# Editing a minibinder against 6-carboxy-5,6,7,8-tetrahydropterin synthase

The target is 6-carboxy-5,6,7,8-tetrahydropterin synthase from Betaproteobacteria, possibly a single domain of it: MPSAPFVTWVEPADLGFNSAHFITYGTVCENLHGHNFHARVAAHGGDSGEGYVLDFVALTRLARGICQELSDRVILPGTSPVVKLAEEDGLIKAESFGKRFWVEKEGCVVLPIANVTAELLAFHIGERLVQALRRENLTAGVQLLEVGVEEADRQWGFSRHRPHHD

The starting design is an 80-residue minibinder: MIVEESDNLFYIIVKVEYKGKIYEILFIKFKNSKKVVPAGFSGSEGLDPETRLKLIREAKALVLRNLDSNESSTLYLKVD

Co-folded model of the target and the binder:
Amino acid sequence: MPSAPFVTWVEPADLGFNSAHFITYGTVCENLHGHNFHARVAAHGGDSGEGYVLDFVALTRLARGICQELSDRVILPGTSPVVKLAEEDGLIKAESFGKRFWVEKEGCVVLPIANVTAELLAFHIGERLVQALRRENLTAGVQLLEVGVEEADRQWGFSRHRPHHD
Amino acid sequence: MIVEESDNLFYIIVKVEYKGKIYEILFIKFKNSKKVVPAGFSGSEGLDPETRLKLIREAKALVLRNLDSNESSTLYLKVD
Repeated sequence: MPSAPFVTWVEPADLGFNSAHFITYGTVCENLHGHNFHARVAAHGGDSGEGYVLDFVALTRLARGICQELSDRVILPGTSPVVKLAEEDGLIKAESFGKRFWVEKEGCVVLPIANVTAELLAFHIGERLVQALRRENLTAGVQLLEVGVEEADRQWGFSRHRPHHD
Repeated sequence: MIVEESDNLFYIIVKVEYKGKIYEILFIKFKNSKKVVPAGFSGSEGLDPETRLKLIREAKALVLRNLDSNESSTLYLKVD
């Protein structure tokens, strides 16, 4: 606790992605539907007394870039045990519990997550964001990175990432 | 129906006549974007992959020419 007293928090109004998805639960696959997902990122650290953990501009830029990869697309779960994905001549076929989708490859993104929930979207963004921060040598003061994804008004899923702890 | 209309998207169905048979191609349209994504193709099991892609692309072109409202709709297309 004393080693991470500060938080750098970014939640600009345009940080997010406009996407379509479905989730699976039990023996049910939802119909495909969409949200204007909103994201926020908090970096905890800064025991040096400088008053901030990480530059707002850098954090926002990197987070926005990752979100843009998801926007205007159908998001598909690449590691789902119950959604079968197969590529067929520029289409991705998705099958689950009697539902079948053929989605144009250019119009979707397949993520290495088991379900396209707010929590696992947050996890994906957080994993990508840690990697991006490492490439720019921006992790030194960051003890914990928290990513939130808002699926609907005030309905958030969060993921926590420790850049220095495997 | 395998797509639900929601705050950020609606659907467009294209009924495609091809060699005497009617197919349905389902598209998702993201509101406030020109992006349109096919999400389903009813009756396509008997089509070879090349023909399937042709019909999708022709139906998509029709959808793009008819983006007049943010409401779900049905369009009709004949492909020779």

The site is mostly strands. The binder's N-terminal loop runs along target N31 to H35, and binder F30 lies against target N18 to A20, D72 and R73. The binder's third strand pairs with the backbone of target W102, while its helix covers target E88 and L91. All structures and binding outcomes here come from prediction, and none has been measured.

## V to R at position 3, E to I at 4, N to Q at 8

Binder V3 touches target L32, E4 hydrogen-bonds to target N31 and L32, and N8 bonds to the target backbone at S19 and H35. Replacing them together is predicted to be very harmful. The variant has no reliable placement, so the damage cannot be traced to one edit.

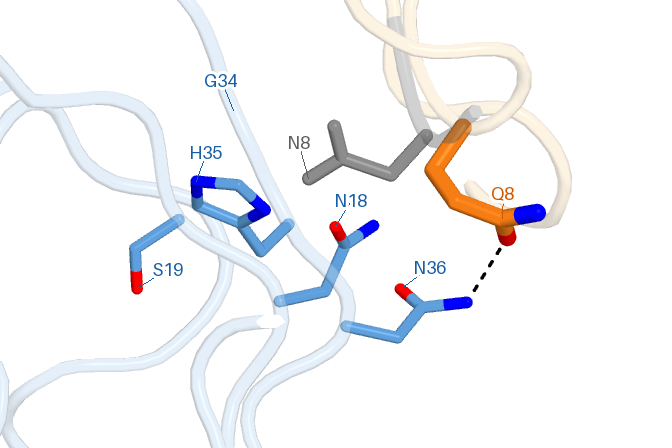
N to Q at position 8, with the old side chain gray, the new one orange, and target residues including S19, G34 and H35 blue. The close-ups each come from a single predicted structure, whose polar contacts are dashed; the text goes by what most predictions agree on, which may be fewer bonds.

## F to I at position 41

F41, on the binder's third strand, only grazes target W102. Predicted binding is weaker with isoleucine. It does settle against W102, but the binder shifts and its I2 and V3 let go of target L32, which probably outweighs the local gain.

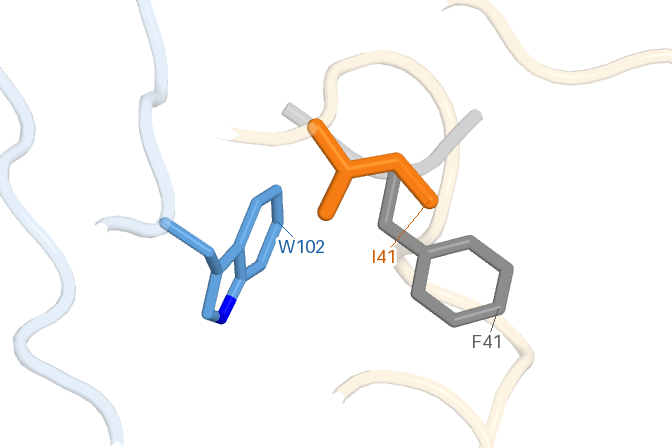
F to I at position 41, beside target W102.

## V to F at position 3, S to R at 33, R to Y at 52

Binder V3 rests on target L32, S33 skims target D72, and R52 in the helix forms a salt bridge with target E88. The result is a large predicted loss, with no trustworthy pose. Tyrosine cannot supply arginine's charge, though either of the bulkier loop residues could also be responsible.

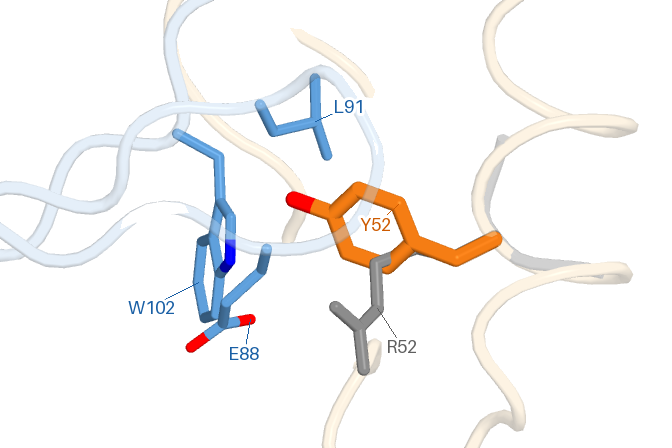
R to Y at position 52, overlaid on the earlier pose near target E88, L91 and W102.

## P to A at position 38

Binder P38 sits in the third strand against target E104. Alanine is predicted to be helpful, and this variant becomes the incumbent. A38 keeps the packing and uses its backbone to hydrogen-bond with E104, including main chain to main chain. Proline has no amide hydrogen, so removing it probably lets the strand pairing extend.

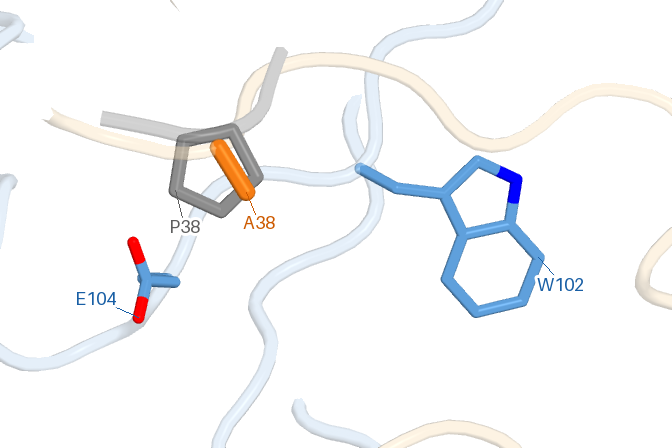
P to A at position 38, with target W102 and E104.

## A to K at position 39

Next along the binder strand, A39 pairs with the backbone of target W102. The lysine variant is expected to be a much weaker binder. K39 reaches target L32 and F101, but the W102 bond disappears, as do contacts made by binder I2 and V3. A long, charged side chain seems to intrude on a hydrophobic patch that the N-terminal loop uses.

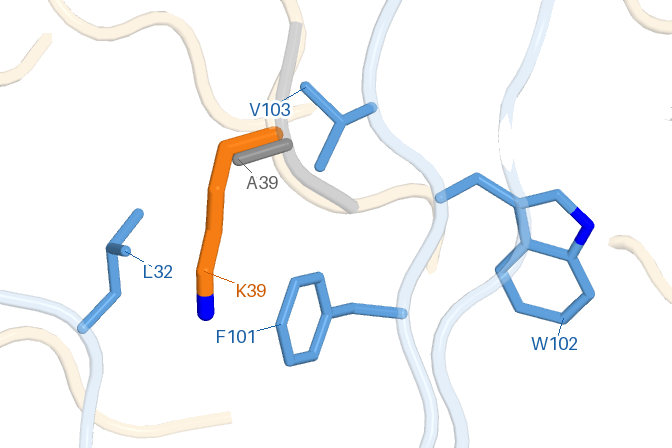
A to K at position 39, among target L32, F101, W102 and V103.

## K to R at position 35

Binder K35, also in the third strand, bonds to the backbone of target D72, close to the positive target R73. Arginine brings a predicted gain and is carried forward. It keeps that bond and also reaches the backbone of target E106. The broader guanidinium group likely helps by bridging the two loops, despite the nearby like charge.

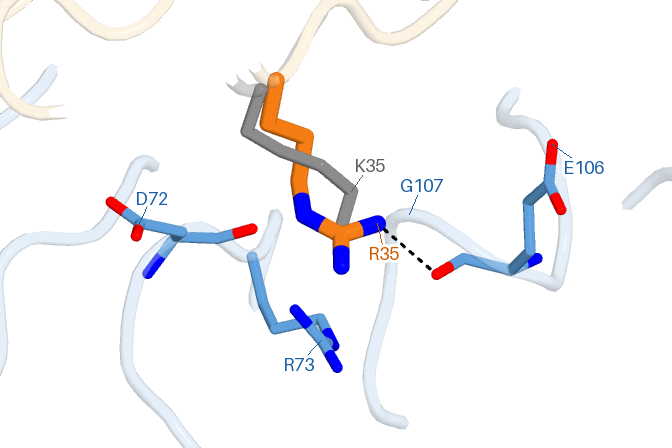
K to R at position 35, with target D72, R73, E106 and G107.

## I to Q at position 2, N to F at 32, R to F at 52

Binder I2 bonds to the backbone of target L32 and touches target K99 and F101. N32 brushes target N18, and R52 pairs with target E88. Predicted binding is far weaker after these edits. Neither Q2 nor F32 holds a lasting contact, and F52 lies on target L91 and W102 without the salt bridge. Both the loosened loop and the missing charge may contribute.

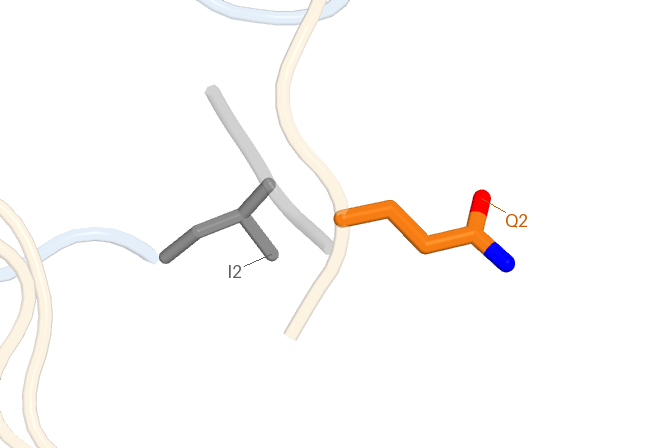
I to Q at position 2, with the old binder overlaid on the new pose and no target residue near enough to draw.

## N to K at position 32, A to V at 39, F to I at 41

Binder N32 hardly reaches target N18, A39 pairs with target W102, and F41 now rests on that tryptophan. The combination is predicted to be helpful, and all three edits enter the incumbent. V39 keeps the backbone bond and adds packing on target L32, while K32 and I41 contact much what their predecessors did. Valine, hydrophobic and well suited to strands, is a plausible contributor, but no variant isolates it. I41 alone was unfavorable in the starting design, so context appears to matter.

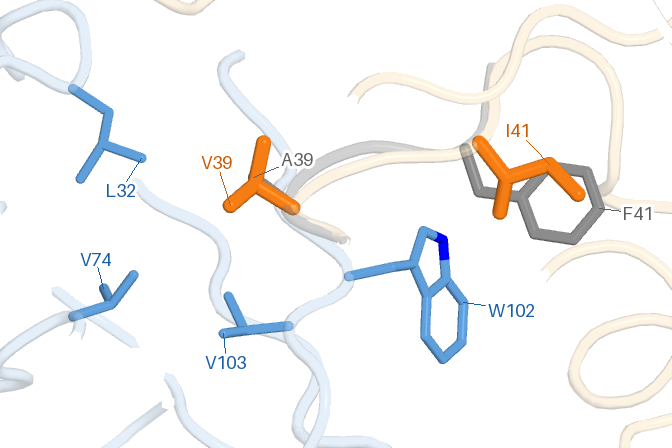
A to V at position 39 and F to I at 41, with target L32, V74, W102 and V103.

## F to Y at position 30, V to T at 39, I to V at 41

Binder F30 lies against target S19, A20, D72 and R73, V39 against target L32, and I41 against target W102. These conservative edits give a large predicted loss. Y30 adds a bond to the R73 backbone, but T39 gives up L32 and V41 scarcely reaches W102. Thinner hydrophobic packing along the strand may be the cost.

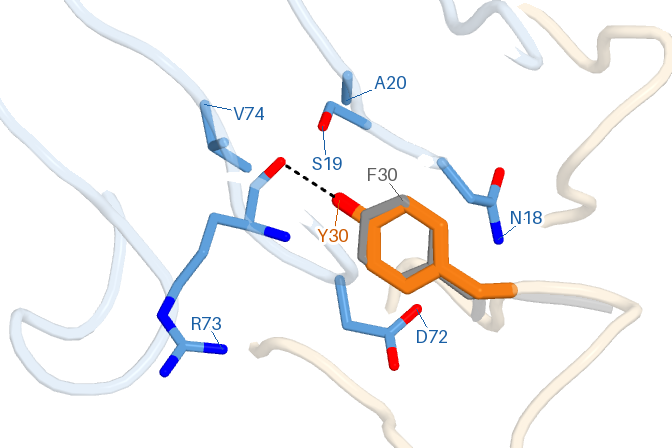
F to Y at position 30, with target N18 to A20 and D72 to V74.

## R to K at position 52

Binder R52 bridges to target E88 while lying across target L91 and W102. Lysine is predicted to be very harmful here. The packing survives but the salt bridge does not, perhaps because lysine is shorter. Binder I2 and V3 also lose contacts, which the local change does not readily explain.

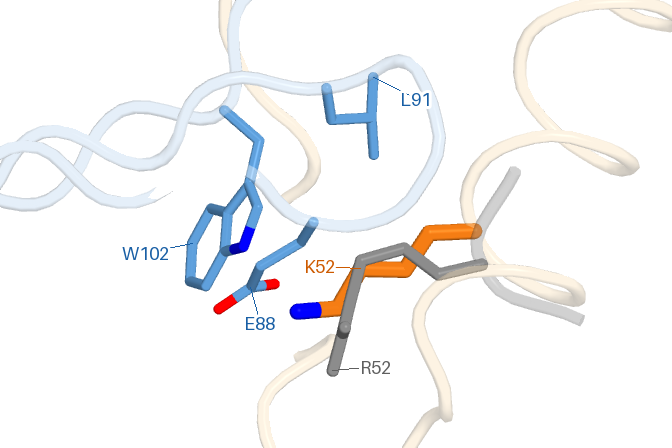
R to K at position 52, beside target E88, L91 and W102.

## V to Y at position 37

V37, in the binder's third strand, touches target G107. Tyrosine is predicted to be harmless but no improvement, so the incumbent stays. Y37 hydrogen-bonds to target R73 and contacts target E106 and G107, while binder R35 loses its bond to E106. The changes may simply cancel.

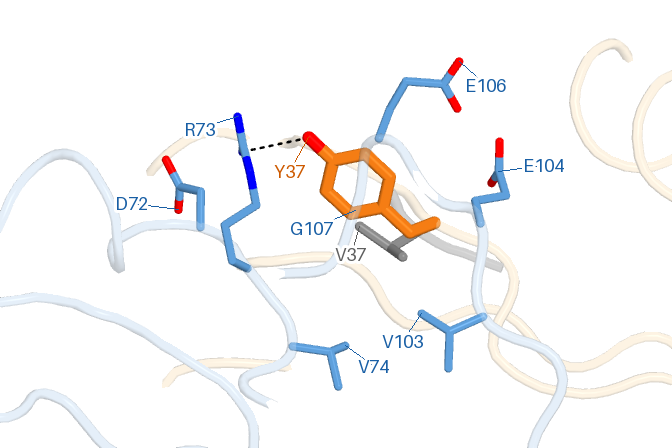
V to Y at position 37, with target residues including R73, E106 and G107.

## I to N at position 2, R to K at 35, R to K at 52

Binder I2 contacts target L32 and F101, R35 links target D72 and E106, and R52 pairs with target E88. Predicted binding is about unchanged, and the edits are not kept. N2 preserves the loop's contacts and adds a bond to the backbone of target R100, while K35 loses E106. This time K52 holds the salt bridge, so lysine can reach E88, and its earlier failure probably depends on more than length.

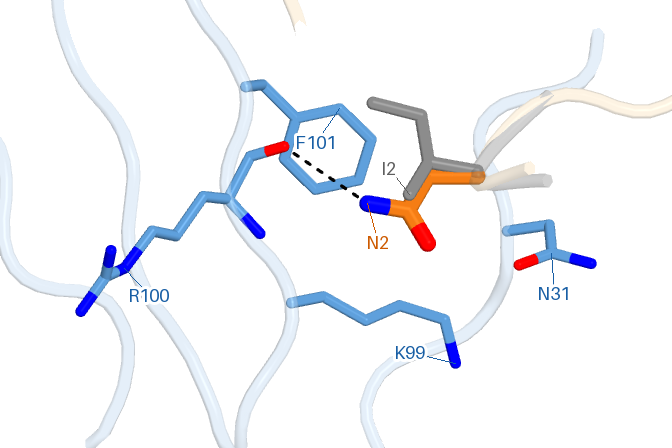
I to N at position 2, with target N31, K99, R100 and F101.

## E to P at position 4, V to A at 37, A to S at 38

Binder E4 bonds to target N31 and L32, V37 touches target G107, and A38 pairs with target E104. A much weaker binder is expected from this set. P4 disengages, A37 only skims G107, and S38 touches E104 without the hydrogen bonds. Disrupted backbone pairing in both loop and strand is the likely cause.

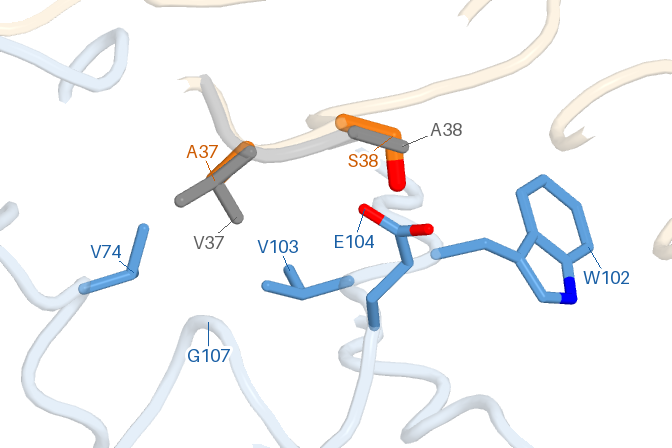
A to S at position 38 and V to A at 37, with target residues including W102, E104 and G107.

## F to N at position 30

From the binder's second strand, F30 spans target S19, A20, D72 and R73. Asparagine produces a large predicted loss. Of those partners N30 keeps only D72, to which it hydrogen-bonds, and the binder shifts. A small amide apparently cannot replace the ring's broad surface.

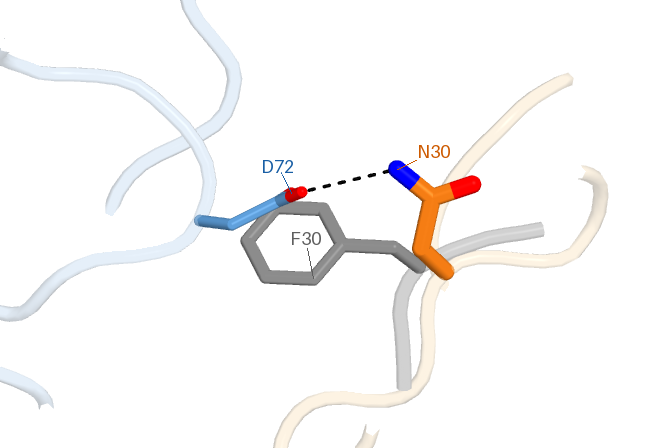
F to N at position 30 beside target D72, with the old binder overlaid on the new pose.

## V to F at position 3, F to R at 30, E to I at 50

Binder V3 sits on target L32, F30 lies between target A20 and R73, and E50 in the helix grazes target D89. Together the edits are predicted to be very harmful. No dependable pose emerges to explain why, although other variants that alter positions 3 or 30 also fare poorly.

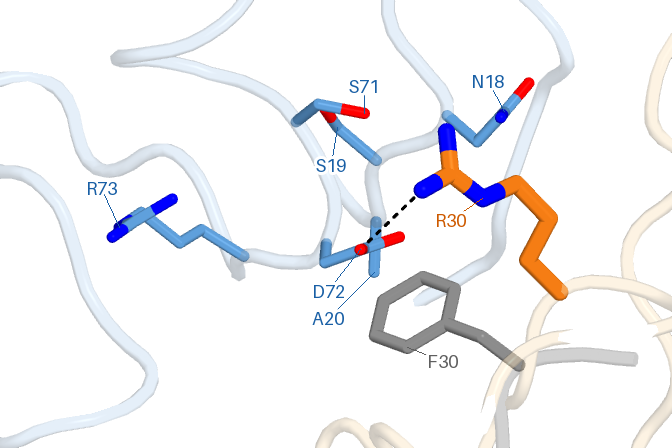
F to R at position 30, with target N18 to A20 and S71 to R73.

## E to A at position 4

Binder E4 hydrogen-bonds to target N31 and pairs with the backbone of target L32. With alanine, predicted binding is weaker. A4 has no stable contact, and binder I2 and V3 come off L32 as well. The glutamate side chain probably helps hold the loop where its backbone can pair.

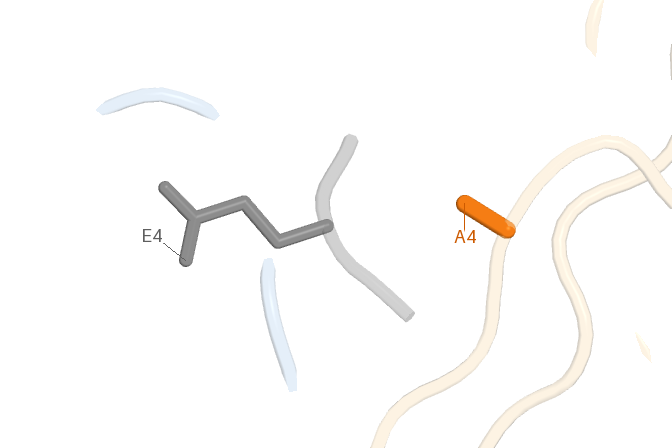
E to A at position 4, with the old binder overlaid on the new pose and no target residue within drawing range.

## F to D at position 30

The ring of binder F30 covers target S19 and A20, next to the acidic target D72. This variant is expected to be a far weaker binder. D30 bonds to target N18, but the pose moves and N-terminal contacts are lost. Charge repulsion from D72 likely compounds the loss of the ring.

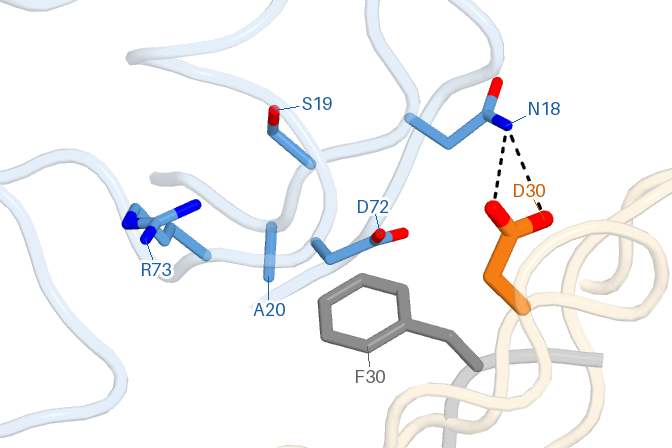
F to D at position 30, with target N18, S19, A20, D72 and R73.

## The final design and what the target wants

The best design is the last incumbent: MIVEESDNLFYIIVKVEYKGKIYEILFIKFKKSKRVVAVGISGSEGLDPETRLKLIREAKALVLRNLDSNESSTLYLKVD

It carries P to A at position 38, K to R at 35, N to K at 32, A to V at 39 and F to I at 41. Its interface is modelled with confidence, and predicted binding is far stronger than at the start.

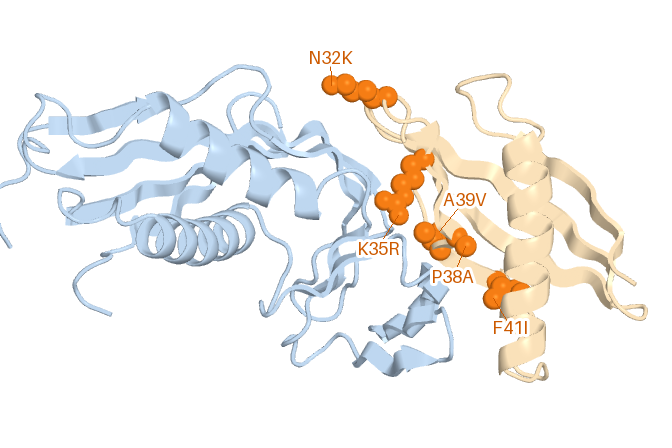
The final complex, with the target pale blue, the binder pale orange and side chains that differ from the start as orange spheres.

The predictions favor a binder strand that pairs with target W102 and E104, with alanine rather than proline at position 38 and a compact hydrophobic residue rather than lysine at 39. Valine there and isoleucine at 41 are supported only as a set with K32. Arginine at 35 suits the target backbone at D72 and E106, and position 37 tolerates tyrosine.

Elsewhere, the models prefer phenylalanine at binder position 30 and disfavor small polar or acidic replacements. Position 52 does best with a positive charge that reaches target E88, most reliably arginine. Finally, they favor keeping binder positions 2 to 4 seated on target L32, with valine at 3 and glutamate at 4. Many predicted losses involve this loop letting go, even when the edit lies elsewhere, so a new local contact is best avoided if it dislodges the loop.